# Reading a minibinder interface on a DUF2493 protein

The starting design is an 88-residue minibinder, modelled with its second and third helices and the loop between them lying against a bacterial DUF2493 domain-containing protein. Every structure and effect on binding here is a computed estimate, presumably reasonable but never measured.

Target sequence: MRLLVCGGRDFTDTLAVFGALDRAHAKREITLVIHGACPTGADNLAEKWAKSREIPYLGHPAPWKLYDKAAGPMRNRAMLEEWKPEGVVAFPGGSGTADMVRRARDAGVTVWEPCK

Starting binder: DRELERFIARTERVLRRLARKHPQLKDLILVFRAYAPGGSGNVPLLIRRIRAVGTGEAERFLRLFKELRPLLREEWRRRRARDDPVSQ

Predicted starting complex, target first:
Amino acid sequence: MRLLVCGGRDFTDTLAVFGALDRAHAKREITLVIHGACPTGADNLAEKWAKSREIPYLGHPAPWKLYDKAAGPMRNRAMLEEWKPEGVVAFPGGSGTADMVRRARDAGVTVWEPCK
Amino acid sequence: DRELERFIARTERVLRRLARKHPQLKDLILVFRAYAPGGSGNVPLLIRRIRAVGTGEAERFLRLFKELRPLLREEWRRRRARDDPVSQ
């Protein structure tokens, strides 16, 4: 399963992220982790988890310098179109995480919110 | 630039052929595609997984990729200098 992970840049609960990803991996093997390339929060923890479990990963940074406020939504749309995640795991976050969840659901991609 | 784009495309085609024969590699195509424009992704794992296949086609990909990586790094360096030379 190609899994997109999102959540707040201030969500630093390593045990919650690793626990949720381990449970997801046990139910359906994760073959790729996709994240938004934020250096903190859920994106950073997802990358650390994938690295520690020897699971492939990629990050898709937002073009903040070119598009400012529009960069987050543009990146979220591009991730669905380019990487075609088969599932999404969303940890607590702000409007960027809410936008990702909405787009994933609109595209018919299952969203799991393990901390809700 | 155009030569680099053609080299990227050729390297990806070899990886796609390899992934058709070895389905466990199919998502590694995406790791390569994310790496080429900006250096994102788990490249060490990509290399290990492909080397483990142990075929002549896997070796061809690894040779192409070894030659491609320094060209990509130089292009990323040029783009960063052009786009934002102060924040390097």

The binder's helix 2 rests on the target's L32, P56, L58 and W83. The connecting loop follows a target strand, hydrogen bonding to its backbone at Y57 and G59, while helix 3 covers target E54 to P56. All substitutions are in the binder. Each variant is built from, and compared with, the best design so far, called the current lead.

## The helices and the connecting loop

Is the combination of R48K, D83G and D84E expected to enhance or reduce affinity?

Prediction: It is expected to enhance it.

In helix 3, R48 only grazes the target's E54, whereas lysine forms a salt bridge with it. In the binder's tail, a faint contact with target K65 passes from position 84 to 83. The new charge pair is a plausible cause, though its effect is not isolated. All three substitutions carry forward.

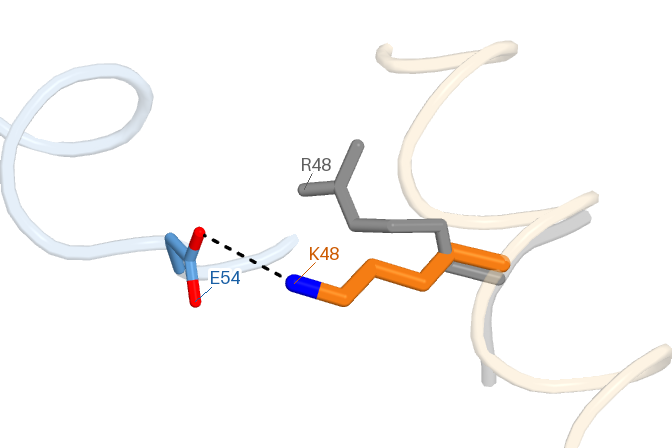
R48K beside target E54, with the old side chain in gray, the new one in orange and the target in blue. Dashes in these pictures mark polar contacts in a single prediction; some don't hold up in repeat predictions, and the text doesn't count them.

Do A34E and L45R leave the target more firmly bound than the current lead does?

Prediction: No, far less firmly.

A34 in helix 2 sits against the target's L58 and W83, and L45 in helix 3 covers its E54, I55 and P56. With both replaced, the binder cannot be placed reliably. Burying charge in these largely nonpolar spots is probably costly.

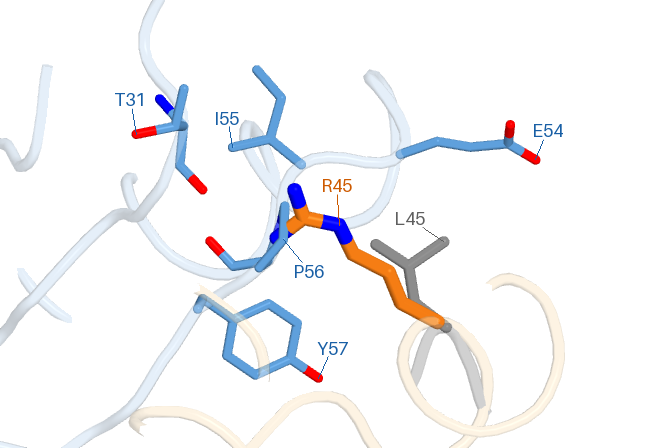
L45R, overlaid on the earlier pose, near target E54, I55 and P56.

If the binder carried L30P and S40P, would binding get stronger?

Prediction: Yes, much stronger.

In helix 2, P30 keeps leucine's contacts with target L32 and W83. In the loop, serine's hydrogen bond to target G59 gives way to a backbone-to-backbone bond, and the P40 ring nestles against target A37 and G59. Binder D27 also settles against target T31, and binder N42 bonds to the backbone of target I55. Proline restricts the backbone and may preset the bound shape at either site. Both join the current lead.

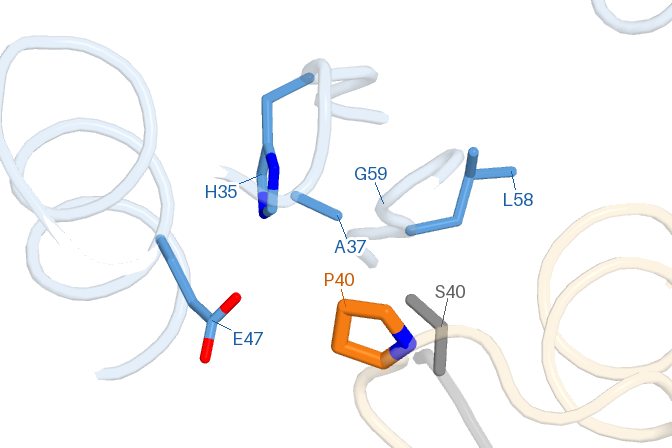
S40P with target A37, L58 and G59.

What does L45K do to affinity?

Prediction: Affinity falls sharply.

Leucine lies across the target's E54, I55 and P56, while the lysine variant has no dependable binding position. A positive charge might seem attractive near that glutamate, but this single substitution suggests that helix 3 needs the hydrophobic packing more.

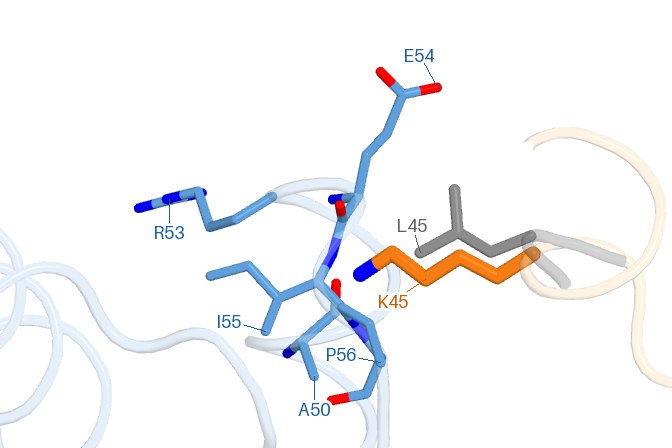
L45K, superimposed on the earlier pose, with target E54, I55 and P56.

Is binding tighter or looser after G41W and G83W?

Prediction: Much looser.

Both glycines make only glancing contact. The loop's new W41 leans on target Y57 and hydrogen bonds to it through the backbone, while the tail's tryptophan meets target P63. The binder shifts, gaining contacts with target R2 and W64 but pulling its P40 away from target A37 and G59. The added bulk seems to cost more than it earns.

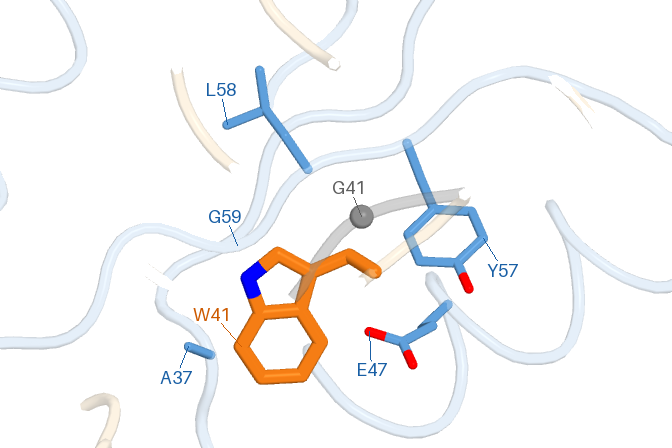
G41W near target Y57, L58 and G59.

## Helix 2 and its surroundings

If D27T, A34V and K48A were the only differences from the current lead, would binding stay the same?

Prediction: No, it would decrease greatly.

D27, just ahead of helix 2, hydrogen bonds to target T31. The binder's A34 fits against target L58 and W83, and its K48 pairs with target E54. Alanine cannot keep that salt bridge, and branched valine may crowd position 34, but the modelled complex is too uncertain to assign blame.

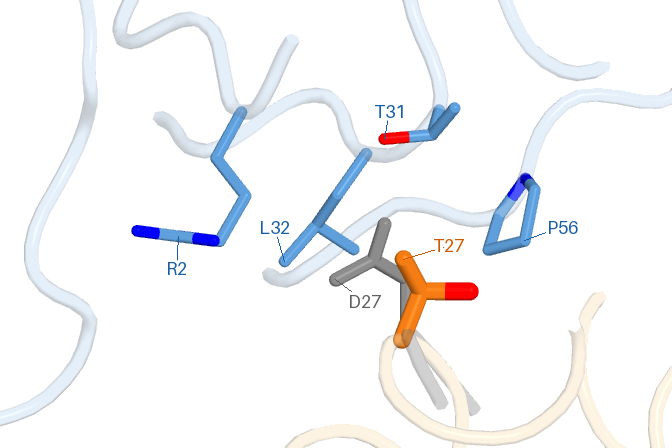
D27T with target R2, T31 and L32.

Should we expect V31Y, R33Y and G41V to raise or lower affinity?

Prediction: They should lower it a great deal.

In helix 2, V31 touches target P56, while R33 rests on target W83 and forms a salt bridge with neighbouring E82. The loop's G41 skims target Y57 and L58. No trustworthy arrangement emerges for the variant, possibly because it loses a useful charge and adds bulk where space is short.

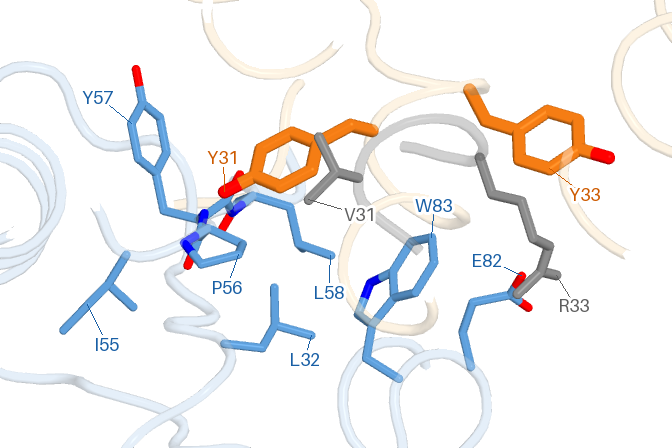
V31Y and R33Y, laid over the earlier pose, with target P56, E82 and W83.

Would P30I, A34W and N42F hold the target more firmly?

Prediction: No, much less firmly.

W34 extends alanine's reach to target G59, H60 and P61. However, I30 loses target L32, and F42 gives up asparagine's hydrogen bonds to target I55 and Y57. As the binder shifts, its V31 and Y35 gain packing, but its R33 leaves target W83 and its P40 leaves target A37 and G59. The new packing apparently cannot make up for a displaced loop.

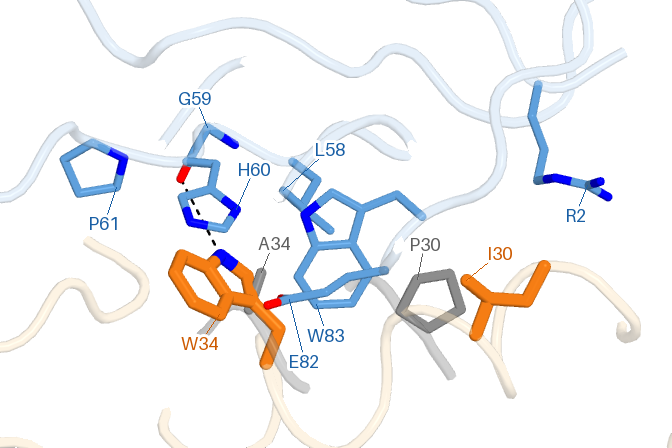
A34W and P30I with target L58, H60, P61 and W83.

## The loop along the target strand

With G39Y, would the binder's grip strengthen?

Prediction: Yes, it would.

Glycine merely brushes target G59 and P61. Tyrosine lays its ring against the target's H60, P61 and W83, all ring-bearing residues that suit a flat aromatic partner. This likely outweighs binder R49 losing its packing against target P56, and binder K26 approaching the similarly charged target R2. G39Y enters the current lead.

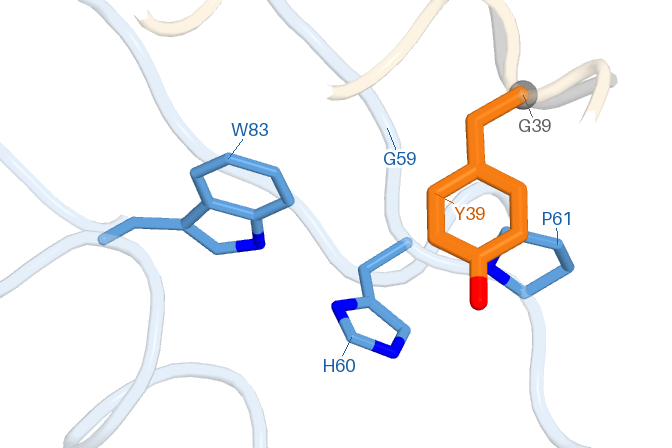
G39Y with target H60, P61 and W83.

How do Y39I, N42D and R49Y affect affinity?

Prediction: It decreases steeply.

Isoleucine hardly reaches the patch that Y39 covers. D42 still touches target Y57 but lacks asparagine's hydrogen bonds, while Y49 in helix 3 retains arginine's bond to the backbone of target E54. The binder moves, and its D27 and P40 lose packing. A loosened loop is the likeliest explanation.

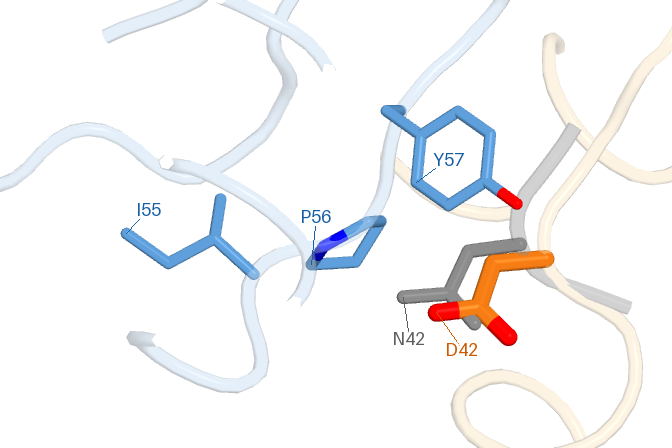
N42D beside target I55, P56 and Y57.

Do Y39M and G41V tighten or loosen binding?

Prediction: They loosen it.

Methionine keeps target H60 and W83 but misses P61. Valine makes fuller contact with target L58 than glycine does, yet contacts with target L32, A37 and I55 drop away elsewhere. The missing ring, the loss of glycine's flexibility, or both could be responsible.

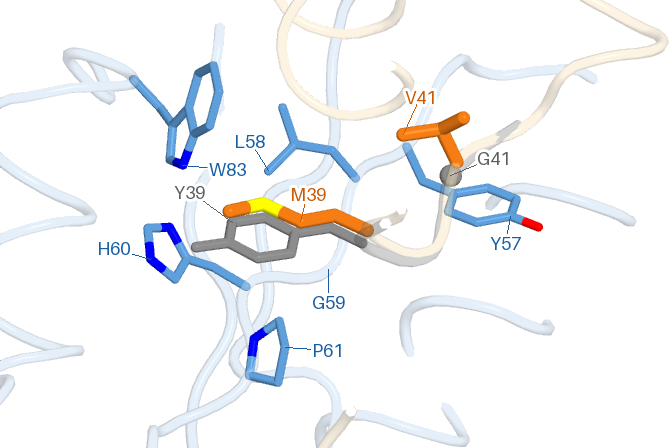
Y39M and G41V with target L58, H60, P61 and W83.

Would binding be unchanged by P30N, Y39H and L71R?

Prediction: No, it would decrease.

N30 preserves proline's contacts with target L32 and W83, and position 71 in helix 4 has no lasting contact either way. The smaller H39 ring touches target H60 and P61 but no longer W83, and the tail's P85 slips off target P61 and A62. That reduced coverage may explain the result.

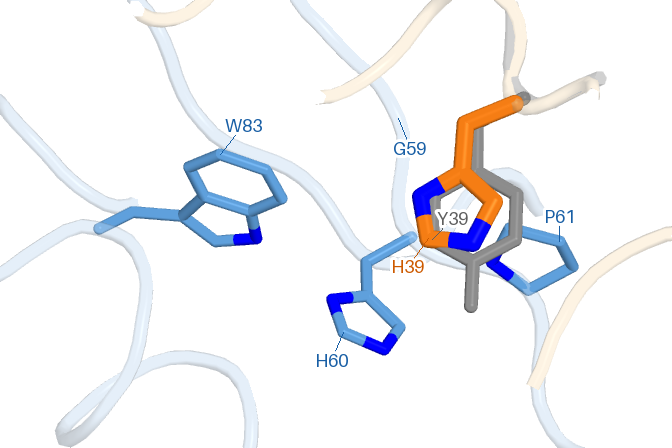
Y39H near target H60, P61 and W83.

## Helix 3 and its neighbours

Are A34T, L45Y and R49N likely to enhance affinity or reduce it?

Prediction: They are expected to reduce it greatly.

T34 loses alanine's contact with target L58. Y45 keeps only target P56 from leucine's footprint, and N49 drops the hydrogen bond to target E54. The loop also loses contacts with target W83 and I55. The fit seems to suffer along both helices, so no single substitution stands out.

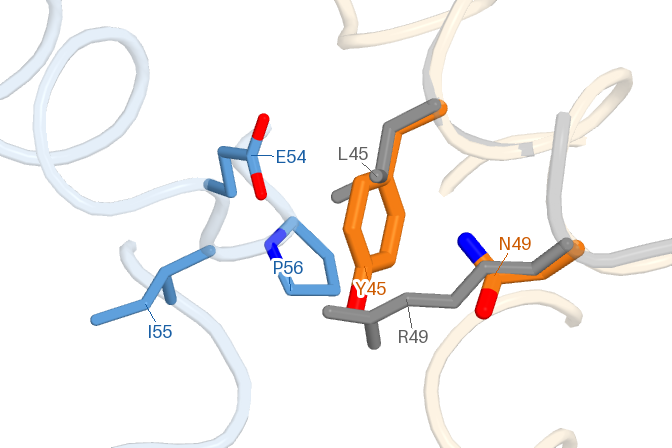
L45Y and R49N with target E54, I55 and P56.

Is the target held more firmly with Y39L, K48H and R49Q?

Prediction: No, far less firmly.

These remove the loop's aromatic ring from target H60, P61 and W83, along with the long, positive side chains by target E54. Histidine is mostly neutral and a poor stand-in for lysine in a salt bridge. Any of these losses could matter, as the variant's placement is too doubtful to interpret.

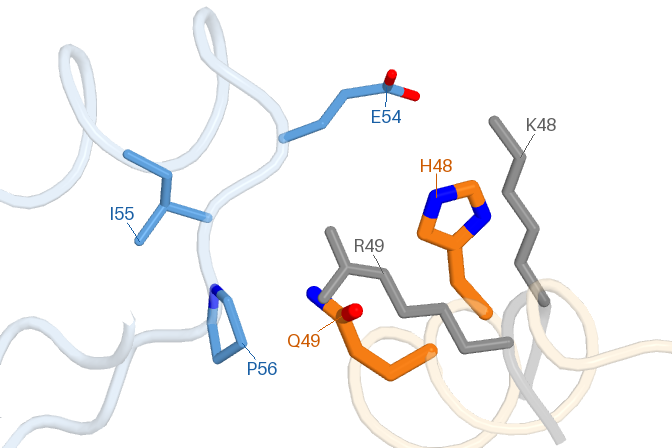
R49Q and K48H, mapped onto the earlier pose, with target E54, I55 and P56.

## Helix 2 side chains and the adjoining loops

If the binder had A34S and P40T, would it bind more strongly?

Prediction: No, binding would stay about the same.

Serine is small enough to keep alanine's contacts with target L58 and W83. Threonine loses proline's packing against target A37 and G59 but preserves the backbone hydrogen bond to G59, which may be the more important feature. Neither substitution is kept.

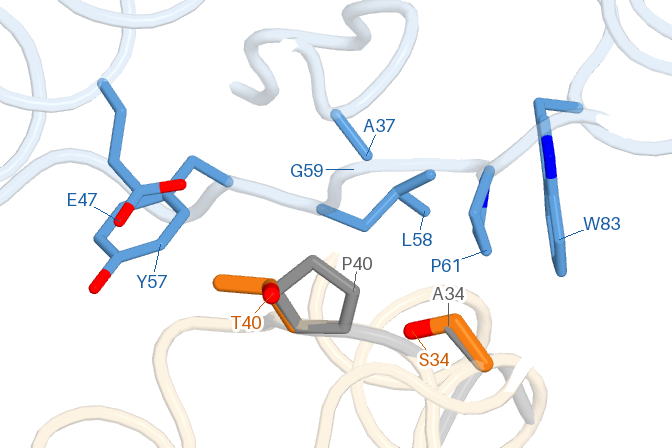
P40T and A34S with target A37, L58, G59 and W83.

What is the effect of D27A, R33E and R49L on affinity?

Prediction: It drops a long way.

Alanine and leucine lack polar side chains where the current lead hydrogen bonds to target T31 and E54. R33E puts a negative charge where arginine pairs with target E82. The binder finds no convincing position, plausibly through a mix of lost bonds and repulsion.

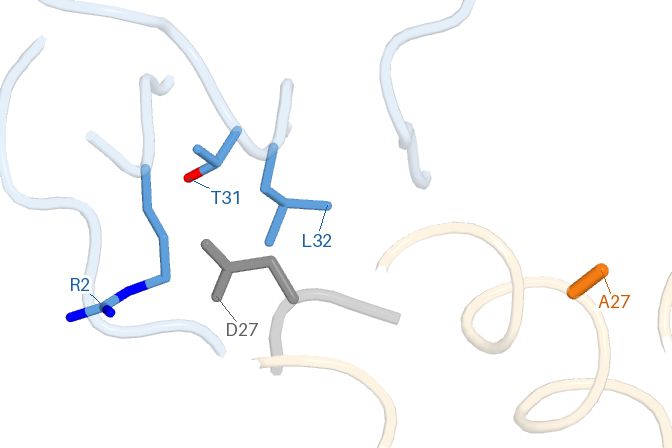
D27A, placed on the earlier pose, near target R2, T31 and L32.

Tighter or looser after V31M?

Prediction: Looser.

In the current lead, valine lightly touches target L32 and P56 to L58. Methionine packs more fully against target P56 and Y57, and binder R49 regains target P56, while the tail's P85 loses target A62. These contacts do not clearly explain the decline.

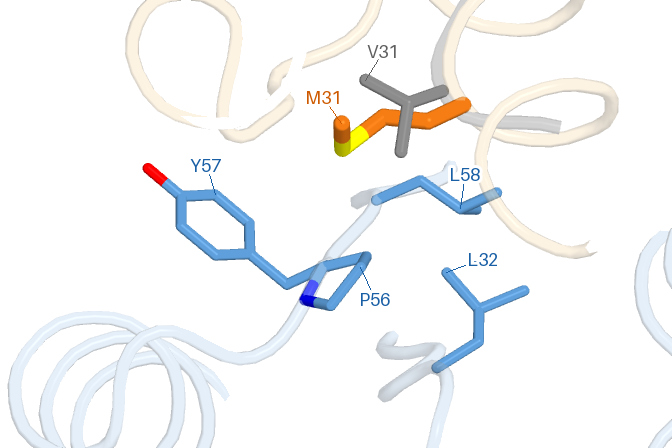
V31M with target L32, P56, Y57 and L58.

If L28M were the only change, would binding remain the same?

Prediction: Yes, roughly the same.

Leucine and methionine both rest against target P56, and binder R49 picks up contact there too. This helix 2 site seems to accept either similarly sized hydrophobic residue. The current lead keeps its leucine.

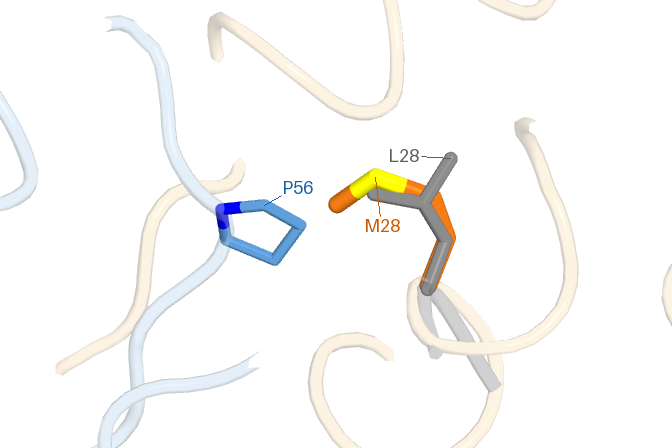
L28M beside target P56.

## The whole interface

The best design overall carries L30P, G39Y, S40P, R48K, D83G and D84E. It is predicted to bind far better than the start, with a confidently modelled interface.

Final binder: DRELERFIARTERVLRRLARKHPQLKDLIPVFRAYAPGYPGNVPLLIKRIRAVGTGEAERFLRLFKELRPLLREEWRRRRARGEPVSQ

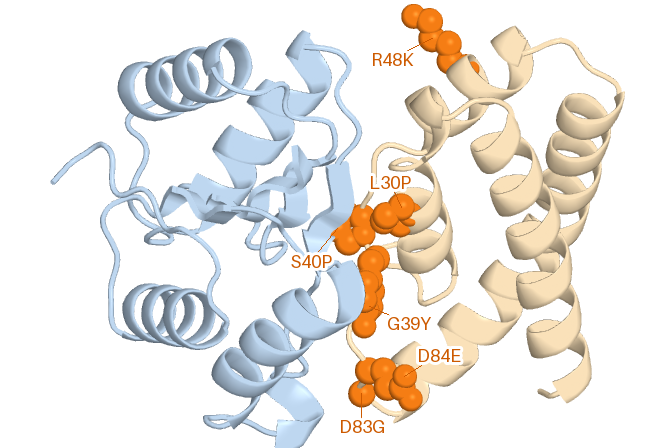
The final complex, with the target in pale blue, the binder in pale orange and side chains that differ from the start as orange spheres.

The predictions favor a binder loop that stays hydrogen bonded to the target's strand, through N42 and the backbone of position 40. Tyrosine is the preferred residue at 39, where it spans target H60, P61 and W83. Prolines at 30 and 40 help as a pair, although threonine at 40 is tolerated alongside A34S.

On the helices, they favor leucine at 45, compact valine at 31, leucine or methionine at 28, and small alanine or serine at 34. Polar contacts frame this packing: binder D27 with target T31, binder R33 with target E82, and binder K48 and R49 with target E54. Support for those pairings comes only from combined substitutions.

The clearest thing to avoid is a positive charge at 45. More tentatively, the predictions also argue against bulk or charge at 34, larger residues in place of G41, and any added packing that pulls the loop off the target's strand.